# Fitting a minibinder to a RelE/RelB antitoxin

The surface covered by this 64-residue minibinder comprised partly hydrophobic strands, neighbouring loops and an acidic helix. It belonged to the antitoxin of a RelE/RelB toxin-antitoxin system from Actinomycetes. All structures and binding effects were predicted by computation, not measured experimentally.

Target sequence: MSPETSRHYASFTDARTHLRDVLDAAESGHTVTLMREGARSAVVSADRLRSFLAESLPSQAQVAHEDGAFVVFLANRPFVSEGATLDEALDDLVVSLREYALDWEDHLGKAPNHSGEWGLVQLINLSTDEQLADWVRAAQ

Starting binder: SEEFYAWLADVFPDITEEELEDYFERYMRRRRRRYGDDEDEEEIREKFEKLMRRMVRILKRQRQ

Predicted complex (target, then binder):
């Protein structure tokens, strides 16, 4: 093992050759950058990135029980769900978020009215269903 | 409807009609997956708009 690990790899081939060092650095909490065909990418810890996004983008979820149904929504975005129980409403909301992230990656992310949602989409993609439900509950 | 969109934009000023339609389409897919295809699109849209109006009413009450 080299006593010093590069945090920048100028080519795909170079990064591939040192992939373990890239992953070890990221796991340690460092950012590794890679160049490929003129594009610069970053490799970071998924767990640390997720935690940062969850703290930076609080859900601001609201819960109401009206007309025999639980309603859960995000205060700053028109994500709204319903269910006969709170858990069902939360599950519905998690599904809604997953569907949005897929649509964002498929086509919405290029639209001006959605381009600013990159951080939310990464939070969704980096979270388990339980973590997303907890992120929603944390506003309570 | 254009009146519904304008009313919703009072709370979510950056929302577009296209974005709202996308939210409706996702709501419709979730509803059909959970409850089957017995409801036509207009019935589902009425429920979606009712749910969104409830959300907006709650938000406006909290901002007072």
């Amino acid at each position: 093992m080299s006593p010093e690990t590069s945090r920048h790899y100028a080519s795909f081939t170079d990064a591939r050759t040192h992939l373990r060092d890239v992953l070890d650095a990221a796991e340690s909490g460092h950012t590794v950058t890679l160049m490929r065909e003129g594009a610069r990418s970053a490799v970071v810890s998924a767990d640390r990135l997720r935690s940062f996004l969850a703290e930076s983008l609080p859900s601001q979820a609201q819960v109401a029980h009206e007309d025999g149904a639980f309603v859960v929504f995000l205060a700053n975005r028109p994500f709204v769900s319903e269910g006969a129980t709170l858990d069902e409403a939360l599950d519905d909301l998690v599904v809604s978020l997953r569907e949005y992230a897929l649509d964002w990656e498929d086509h919405l992310g290029k639209a001006p009215n959605h381009s600013g949602e990159w951080g939310l989409v990464q939070l969704i993609n980096l979270s388990t269903d339980e973590q997303l439900a907890d992120w929603v509950r944390a506003a309570q | 409807s254009e009146e519904f969109y304008a009313w919703l934009a009072d709370v979510f000023p950056d929302i577009t009609e296209e974005e709202l339609e996308d939210y409706f389409e996702r709501y419709m897919r979730r509803r059909r997956r959970r409850y089957g295809d017995d409801e036509d699109e207009e019935e589902i849209r009425e429920k979606f708009e009712k749910l969104m109006r409830r959300m907006v009413r709650i938000l406006k009450r909290q901002r007072q």

The binder's second helix lay along the acidic helix, and its third crossed the strands. Each variant was compared with the baseline, the best design so far. Below, binder residues are spelled out, while three-letter names denote target residues.

## Variant 1

The second helix was changed from glutamate 19 to aspartate and aspartate 22 to glutamate. The former had rested against His114; the latter had grazed Leu108 and His114.

The predicted effect on binding was strongly positive, and this became the baseline. Aspartate 19 hydrogen-bonded to Asn113 and His114, and glutamate 22 to His107, despite nearby Asp103. With charge unchanged, better-matched side-chain lengths probably helped.

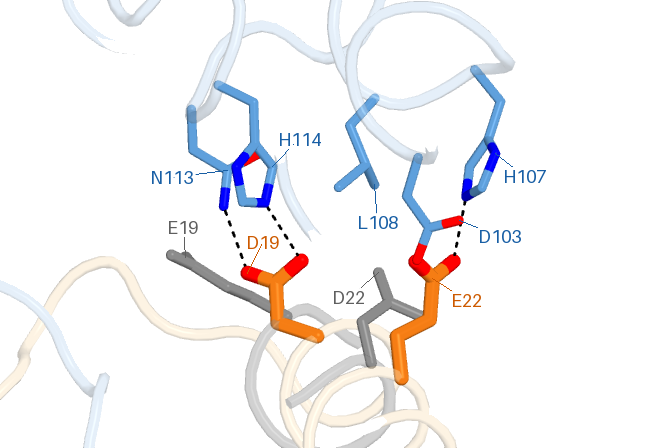
Glutamate 19 to aspartate and aspartate 22 to glutamate (old gray, new orange), with target His107, Asn113 and His114 (blue). Dashes in these pictures mark polar contacts in a single prediction; only those that persist from model to model count as bonds in the text.

## Variant 2

In the third helix, arginine 54 to lysine altered a salt-bridge partner of Asp67, and isoleucine 58 to leucine a neighbour of Phe73.

The predicted outcome was a gain of affinity, and both were kept. Lysine preserved the bridge, while leucine touched Ala64 as well as Phe73, perhaps fitting the strands better.

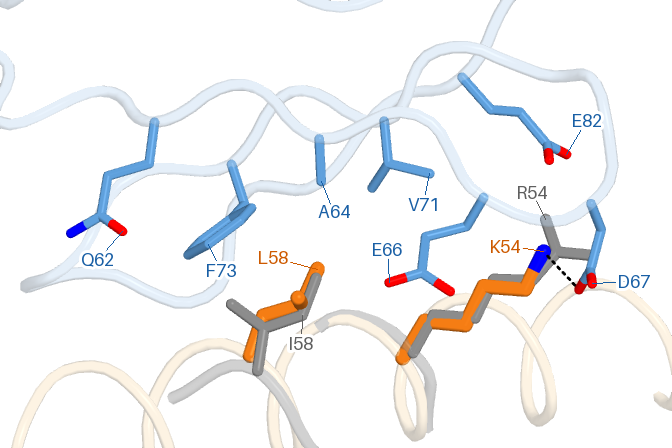
Arginine 54 to lysine and isoleucine 58 to leucine, with target Ala64, Asp67 and Phe73.

## Variant 3

Methionine 28 to lysine changed a residue without steady target contact; glutamine 62 to arginine changed one hydrogen-bonded to the target's own Gln62.

The pair left the modelled interaction about the same, so the baseline stood. Lysine found no partner, and arginine kept contact without the hydrogen bond, suggesting that bond mattered little.

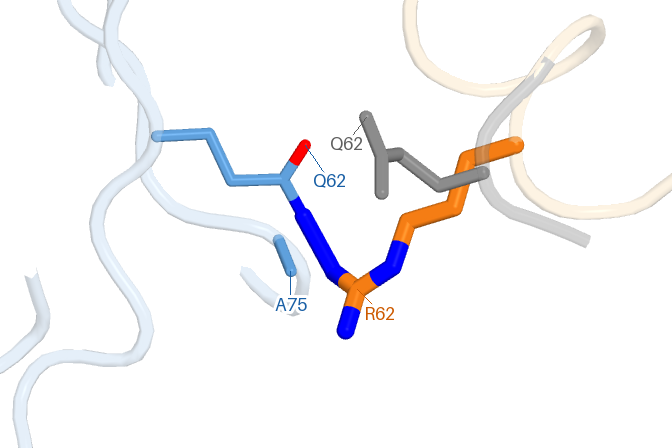
Glutamine 62 to arginine, with target Gln62 and Ala75.

## Variant 4

Tyrosine 27 to lysine accompanied lysine 54 to aspartate. The original residues had brushed Glu82 and paired with Asp67, respectively.

The binder was predicted to be far less potent than the baseline, which stayed. Although lysine 27 bridged to Asp92, aspartate 54 faced Glu66 and Asp67, where like charges probably repelled.

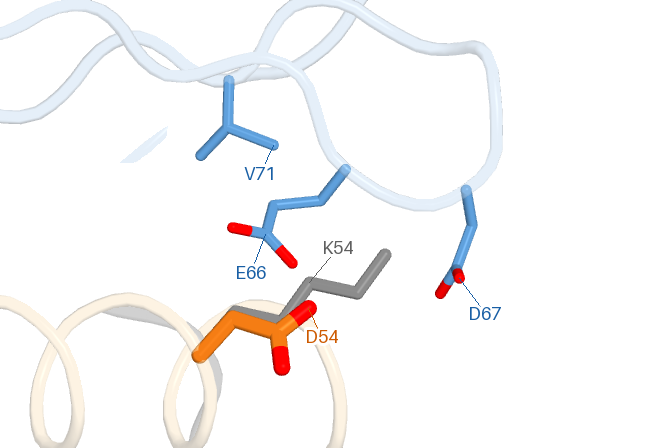
Lysine 54 to aspartate, with target Glu66 and Asp67.

## Variant 5

Glutamate 22 to glycine and leucine 58 to isoleucine altered, respectively, the partner of His107 and the residue covering Ala64 and Phe73.

The computed effect on binding was negative, and neither was kept. Glycine lost His107 and isoleucine lost Ala64. Either loss could have mattered, as could glycine's tendency to loosen helices.

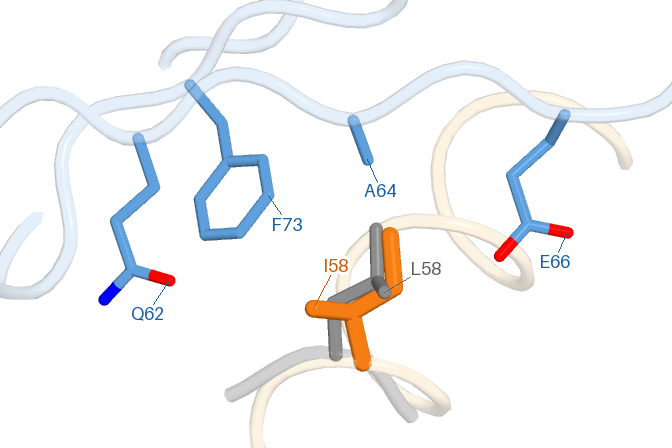
Leucine 58 to isoleucine, with target Ala64 and Phe73.

## Variant 6

The third helix received methionine 52 to asparagine and methionine 55 to glutamine. The first had skimmed Val80; the second had lain against Phe73, Pro78 and Val80.

A gain of affinity was predicted, making this the baseline. Asparagine remained peripheral. Glutamine retained Phe73 and Val80 and hydrogen-bonded to the backbone of Leu74, Arg77 and Phe79. Its amide plausibly suited that backbone, but neither replacement could be credited alone.

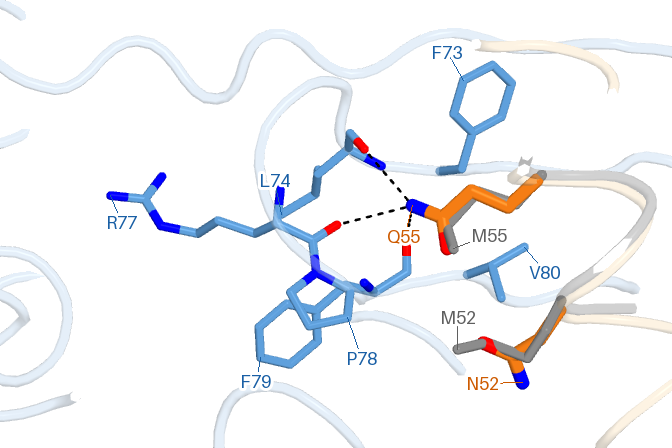
Methionine 52 to asparagine and methionine 55 to glutamine, with target Leu74, Arg77, Phe79 and Val80.

## Variant 7

Tyrosine 5 to arginine, in the first helix and without steady target contact, joined glutamine 55 to serine, at the backbone-bonding position.

Together they weakened the predicted interaction and were dropped. Arginine found no partner. Serine still touched Phe73 and Val80 but made no backbone bonds, and was probably too short to fill the site.

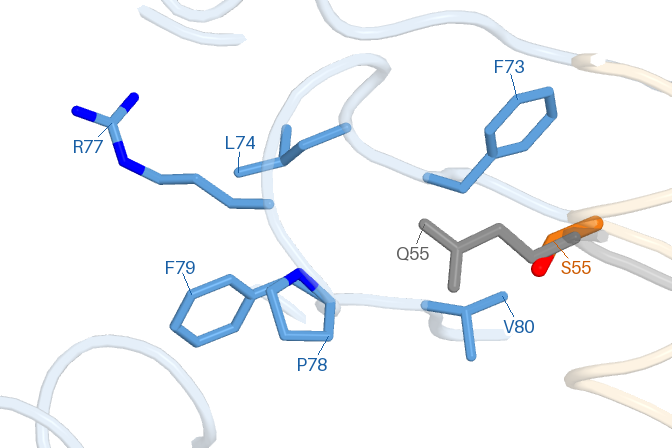
Glutamine 55 to serine, with target Phe73, Leu74, Arg77 and Val80.

## Variant 8

Glutamine 55 to methionine and glutamine 62 to arginine replaced amides bonded to the target's backbone and Gln62, respectively.

Predicted potency roughly equalled that of the baseline, which remained. Methionine kept Phe73 and Val80 without the backbone bonds, and arginine bonded to Gln62. A long side chain at position 55 apparently could serve without those bonds.

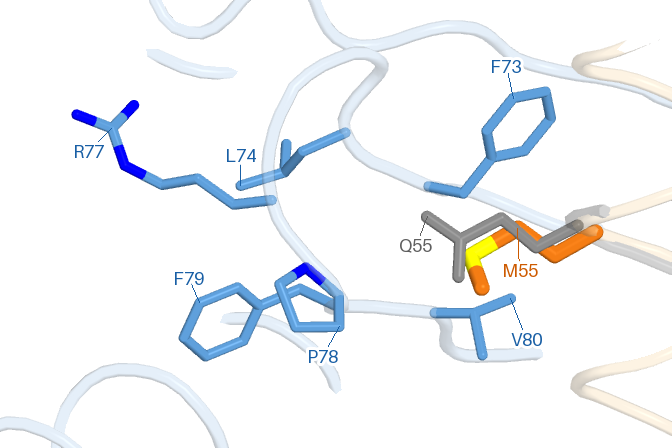
Glutamine 55 to methionine, with target Phe73 and Val80.

## Variant 9

Glutamate 22 to glycine, opposite His107, was combined with leucine 58 to tyrosine, over Ala64 and Phe73.

The effect on modelled binding was negative, and the baseline held. Tyrosine kept both contacts and hydrogen-bonded to Glu66, while glycine lost His107. Both glycine variants had now fared worse, casting suspicion on that shared replacement.

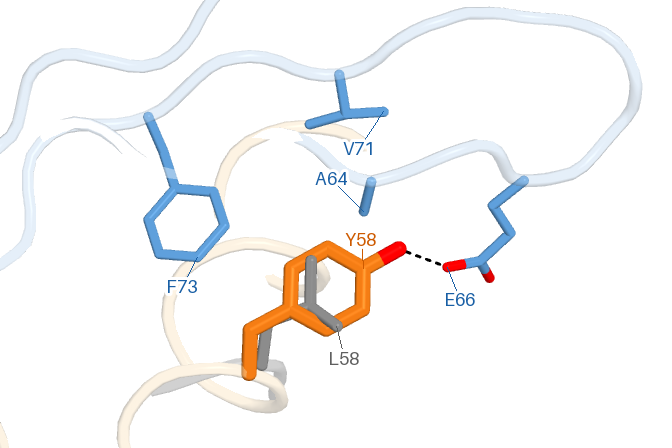
Leucine 58 to tyrosine, with target Ala64, Glu66 and Phe73.

## Variant 10

Glutamate 22 to lysine changed the partner of His107. Leucine 51 to histidine changed a third-helix residue seated on Val80, Ser81 and Glu82.

The prediction was a large loss of affinity, and both were discarded. Lysine scarcely reached Asp103 or His107. Histidine touched Val71 and Val80 and bonded to Glu82, but its polar ring may have suited the valines poorly.

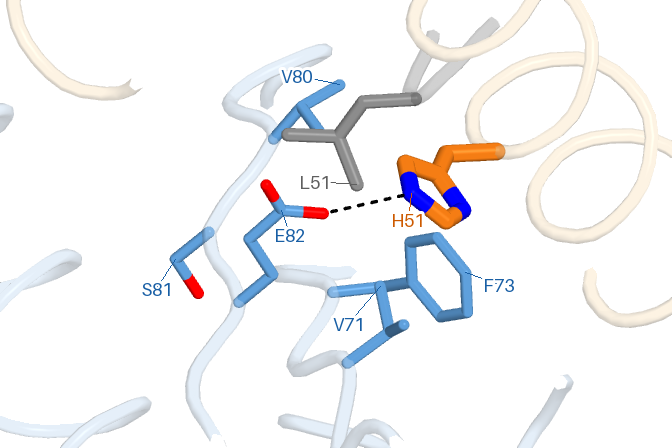
Leucine 51 to histidine, with target Val71, Val80 and Glu82.

## Variant 11

Phenylalanine 12 to isoleucine altered a loop residue lying against Asn76, Arg77 and Pro78; leucine 51 to alanine altered one spanning Val80 to Glu82.

The pair greatly weakened the computed interaction and was set aside. Isoleucine lost Pro78 and alanine retained only Val80, so both patches were probably underfilled.

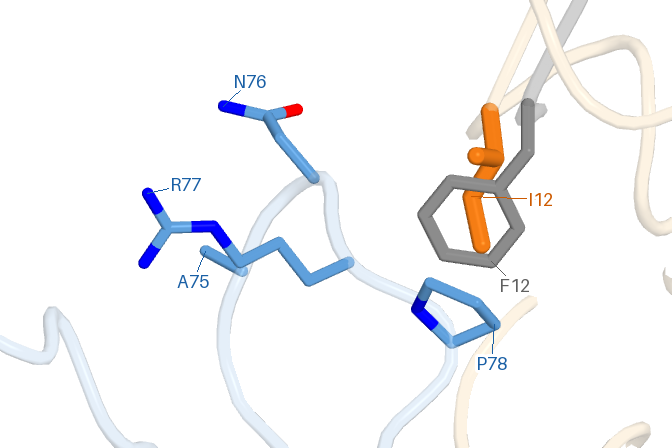
Phenylalanine 12 to isoleucine, with target Asn76, Arg77 and Pro78.

## Variant 12

Tyrosine 23 to aspartate came with leucine 59 to phenylalanine. Tyrosine had covered Pro78 and bonded to its backbone; leucine had touched Phe73 and Ala75.

Expected potency fell below the baseline, which was retained. Aspartate hardly reached Pro78, and phenylalanine kept only Ala75, suggesting a cost from lost nonpolar packing.

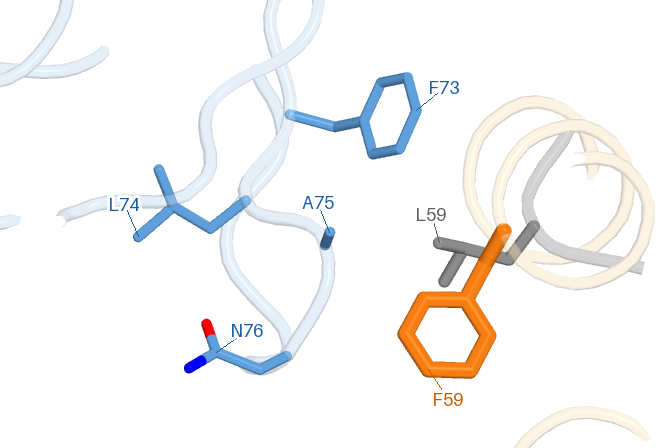
Leucine 59 to phenylalanine, with target Phe73 and Ala75.

## Variant 13

Arginine 26 to isoleucine accompanied leucine 51 to tyrosine. Arginine had lain along Glu99 and Tyr100 and bridged to Asp103; leucine had covered Val80 to Glu82.

The predicted effect was strongly negative, and neither was adopted. Isoleucine touched Phe79, Ser96, Glu99 and Tyr100 but could form no salt bridge, while tyrosine exchanged Ser81 for Val71. Lost charge pairing or excess bulk may have been responsible.

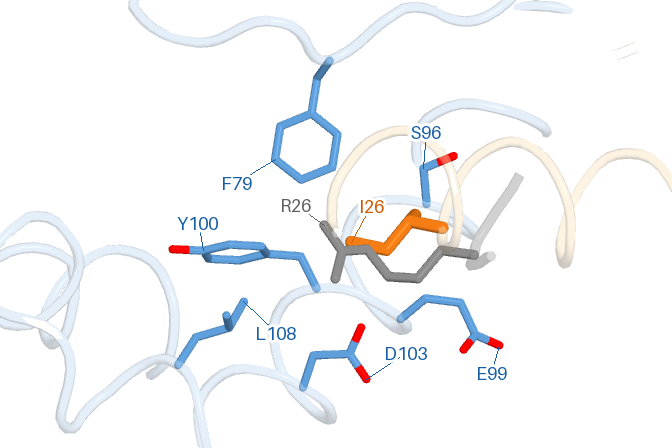
Arginine 26 to isoleucine, with target Glu99, Tyr100 and Asp103.

## Variant 14

Phenylalanine 12 to arginine and arginine 26 to tyrosine changed, respectively, the ring against Asn76 to Pro78 and the salt-bridge partner of Asp103.

The computed outcome was a large loss of affinity, leaving the baseline unchanged. Arginine 12 lost the packing and approached Arg77, probably meeting repulsion. Tyrosine hydrogen-bonded to Asp103 but offered no complementary charge.

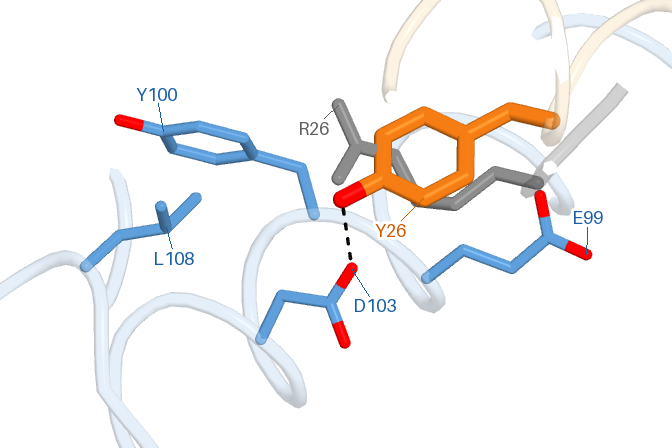
Arginine 26 to tyrosine, with target Glu99 and Asp103.

## Variant 15

Phenylalanine 12 to tyrosine, beside Asn76 to Pro78, joined arginine 30 to glutamate. That arginine had touched Val95 and Ser96 and bridged to Asp92 and Glu99.

These replacements sharply weakened the predicted interaction and were dropped. Glutamate bonded to Ser96 but faced Asp92, a likely repulsion. Tyrosine kept its packing and bonded to the backbone of Leu74 and Arg77, while glutamine 55 lost those same bonds, suggesting competition.

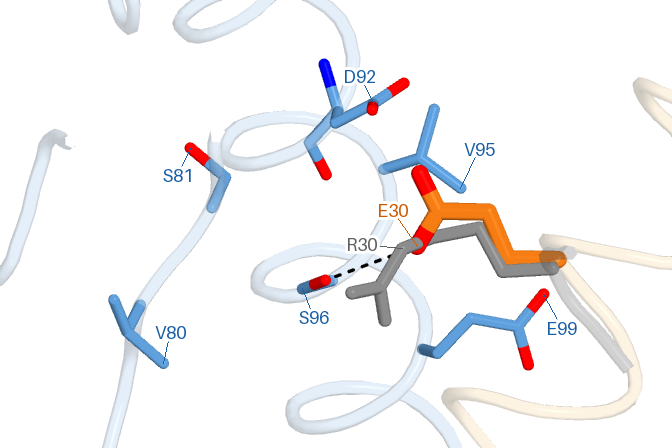
Arginine 30 to glutamate, with target Asp92, Ser96 and Glu99.

## Variant 16

Tyrosine 23 to arginine and arginine 57 to glutamate altered the partners of Pro78 and Glu66, respectively.

The binder was predicted to be about as potent as the baseline, which stayed. Arginine 23 reproduced tyrosine's packing and backbone bond. Glutamate 57 made no steady contact, so the former salt bridge to Glu66 seemed dispensable.

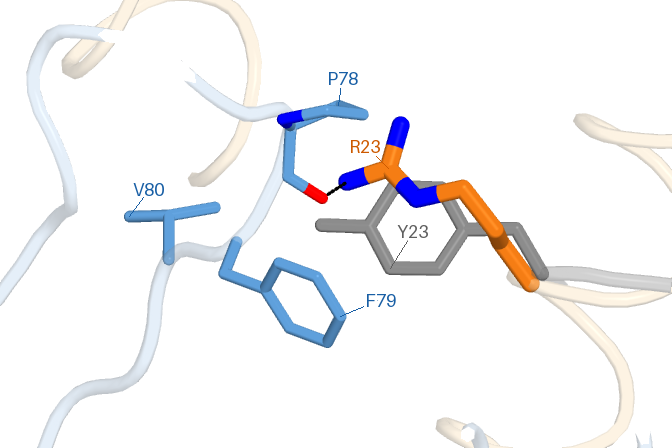
Tyrosine 23 to arginine, with target Pro78, Phe79 and Val80.

## Variant 17

Tyrosine 23 to methionine, against Pro78, was paired with leucine 59 to isoleucine, against Phe73 and Ala75.

The effect on predicted binding was positive, and both entered the baseline. Each kept its packing, although methionine lacked the backbone bond, and arginine 34 gained one to Glu88. These contacts did not clearly explain the improvement.

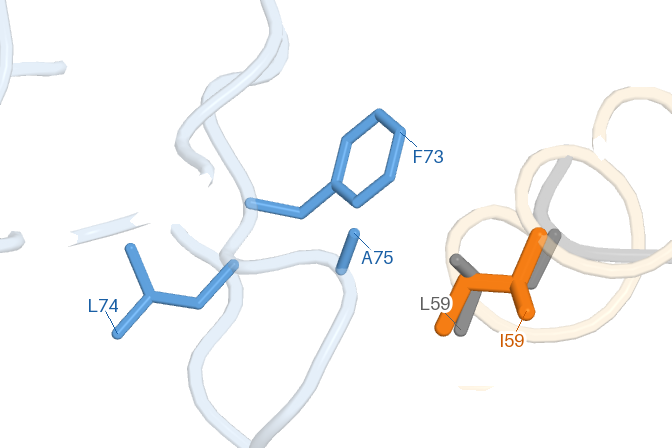
Leucine 59 to isoleucine, with target Phe73 and Ala75.

## Variant 18

Phenylalanine 12 to valine and glutamate 22 to aspartate shortened the residues contacting Asn76 to Pro78 and His107, respectively.

A loss of affinity was predicted, and neither was kept. Valine held only Pro78, and aspartate merely grazed His107 and Leu108. Reduced reach probably hurt, although tryptophan 7 and leucine 8 now also touched Pro78.

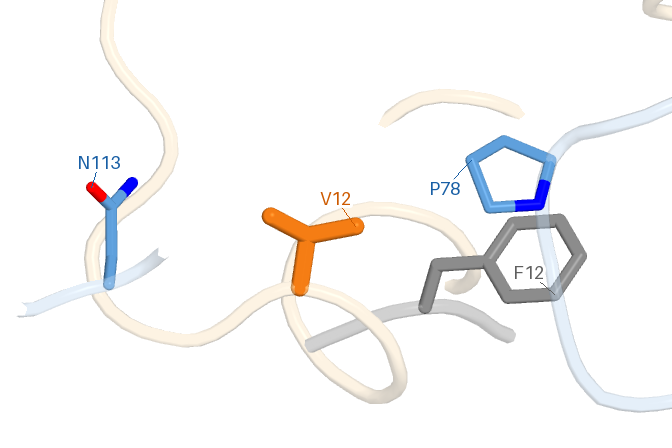
Phenylalanine 12 to valine, with the old binder overlaid on the new pose, beside target Pro78 and Asn113.

## Variant 19

Arginine 30 to alanine changed the partner of Asp92 and Glu99; isoleucine 59 to tyrosine changed that of Phe73 and Ala75.

The pair weakened the modelled interaction, so the baseline stood. Alanine only brushed Val95, and tyrosine lost Phe73. Arginines 29 and 34 picked up bridges to Glu99 and Asp92, perhaps compensating in part.

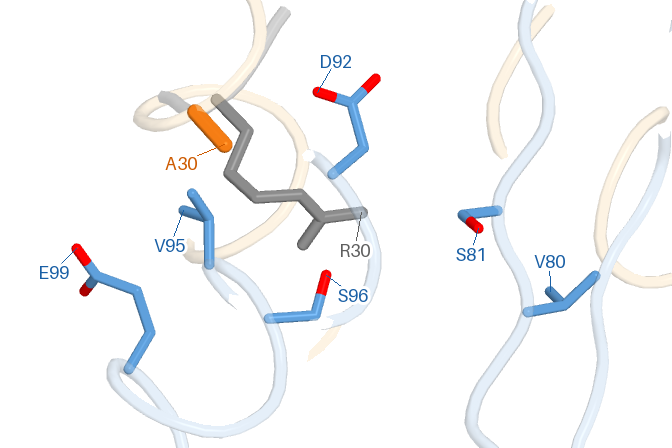
Arginine 30 to alanine, with target Asp92, Val95 and Glu99.

## The resulting design and the target's preferences

Variant 17 was the best overall, with far better predicted binding than the start. It carried aspartate 19, glutamate 22, methionine 23, asparagine 52, lysine 54, glutamine 55, leucine 58 and isoleucine 59.

Final binder: SEEFYAWLADVFPDITEEDLEEMFERYMRRRRRRYGDDEDEEEIREKFEKLNRKQVRLIKRQRQ

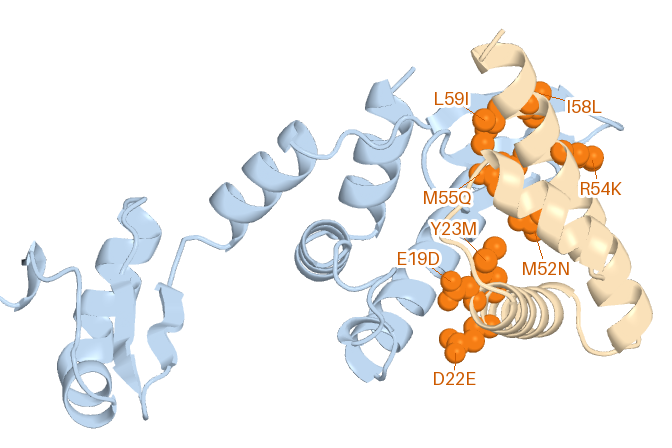
The final complex, with the target pale blue, the binder pale orange and side chains differing from the start as orange spheres.

Because replacements came in pairs, individual preferences remained inferences. Over the strands and adjoining loop, the predictions favored nonpolar packing: phenylalanine 12 against Asn76 to Pro78, leucine 51 on Val80, and aliphatic residues at binder positions 58 and 59 on Phe73. Position 23 did best with a side chain reaching Pro78, and position 55 with one as long as glutamine or methionine.

Elsewhere, they favored arginines 26 and 30 against the acidic helix, lysine 54 beside Asp67, and aspartate 19 and glutamate 22 hydrogen-bonding to the histidine-bearing loop. They disfavored designs with acids at binder positions 23, 30 or 54, arginine or smaller side chains at 12, alanine at 51, rings at 51 or 59, or a residue at 22 that lost the bond to His107.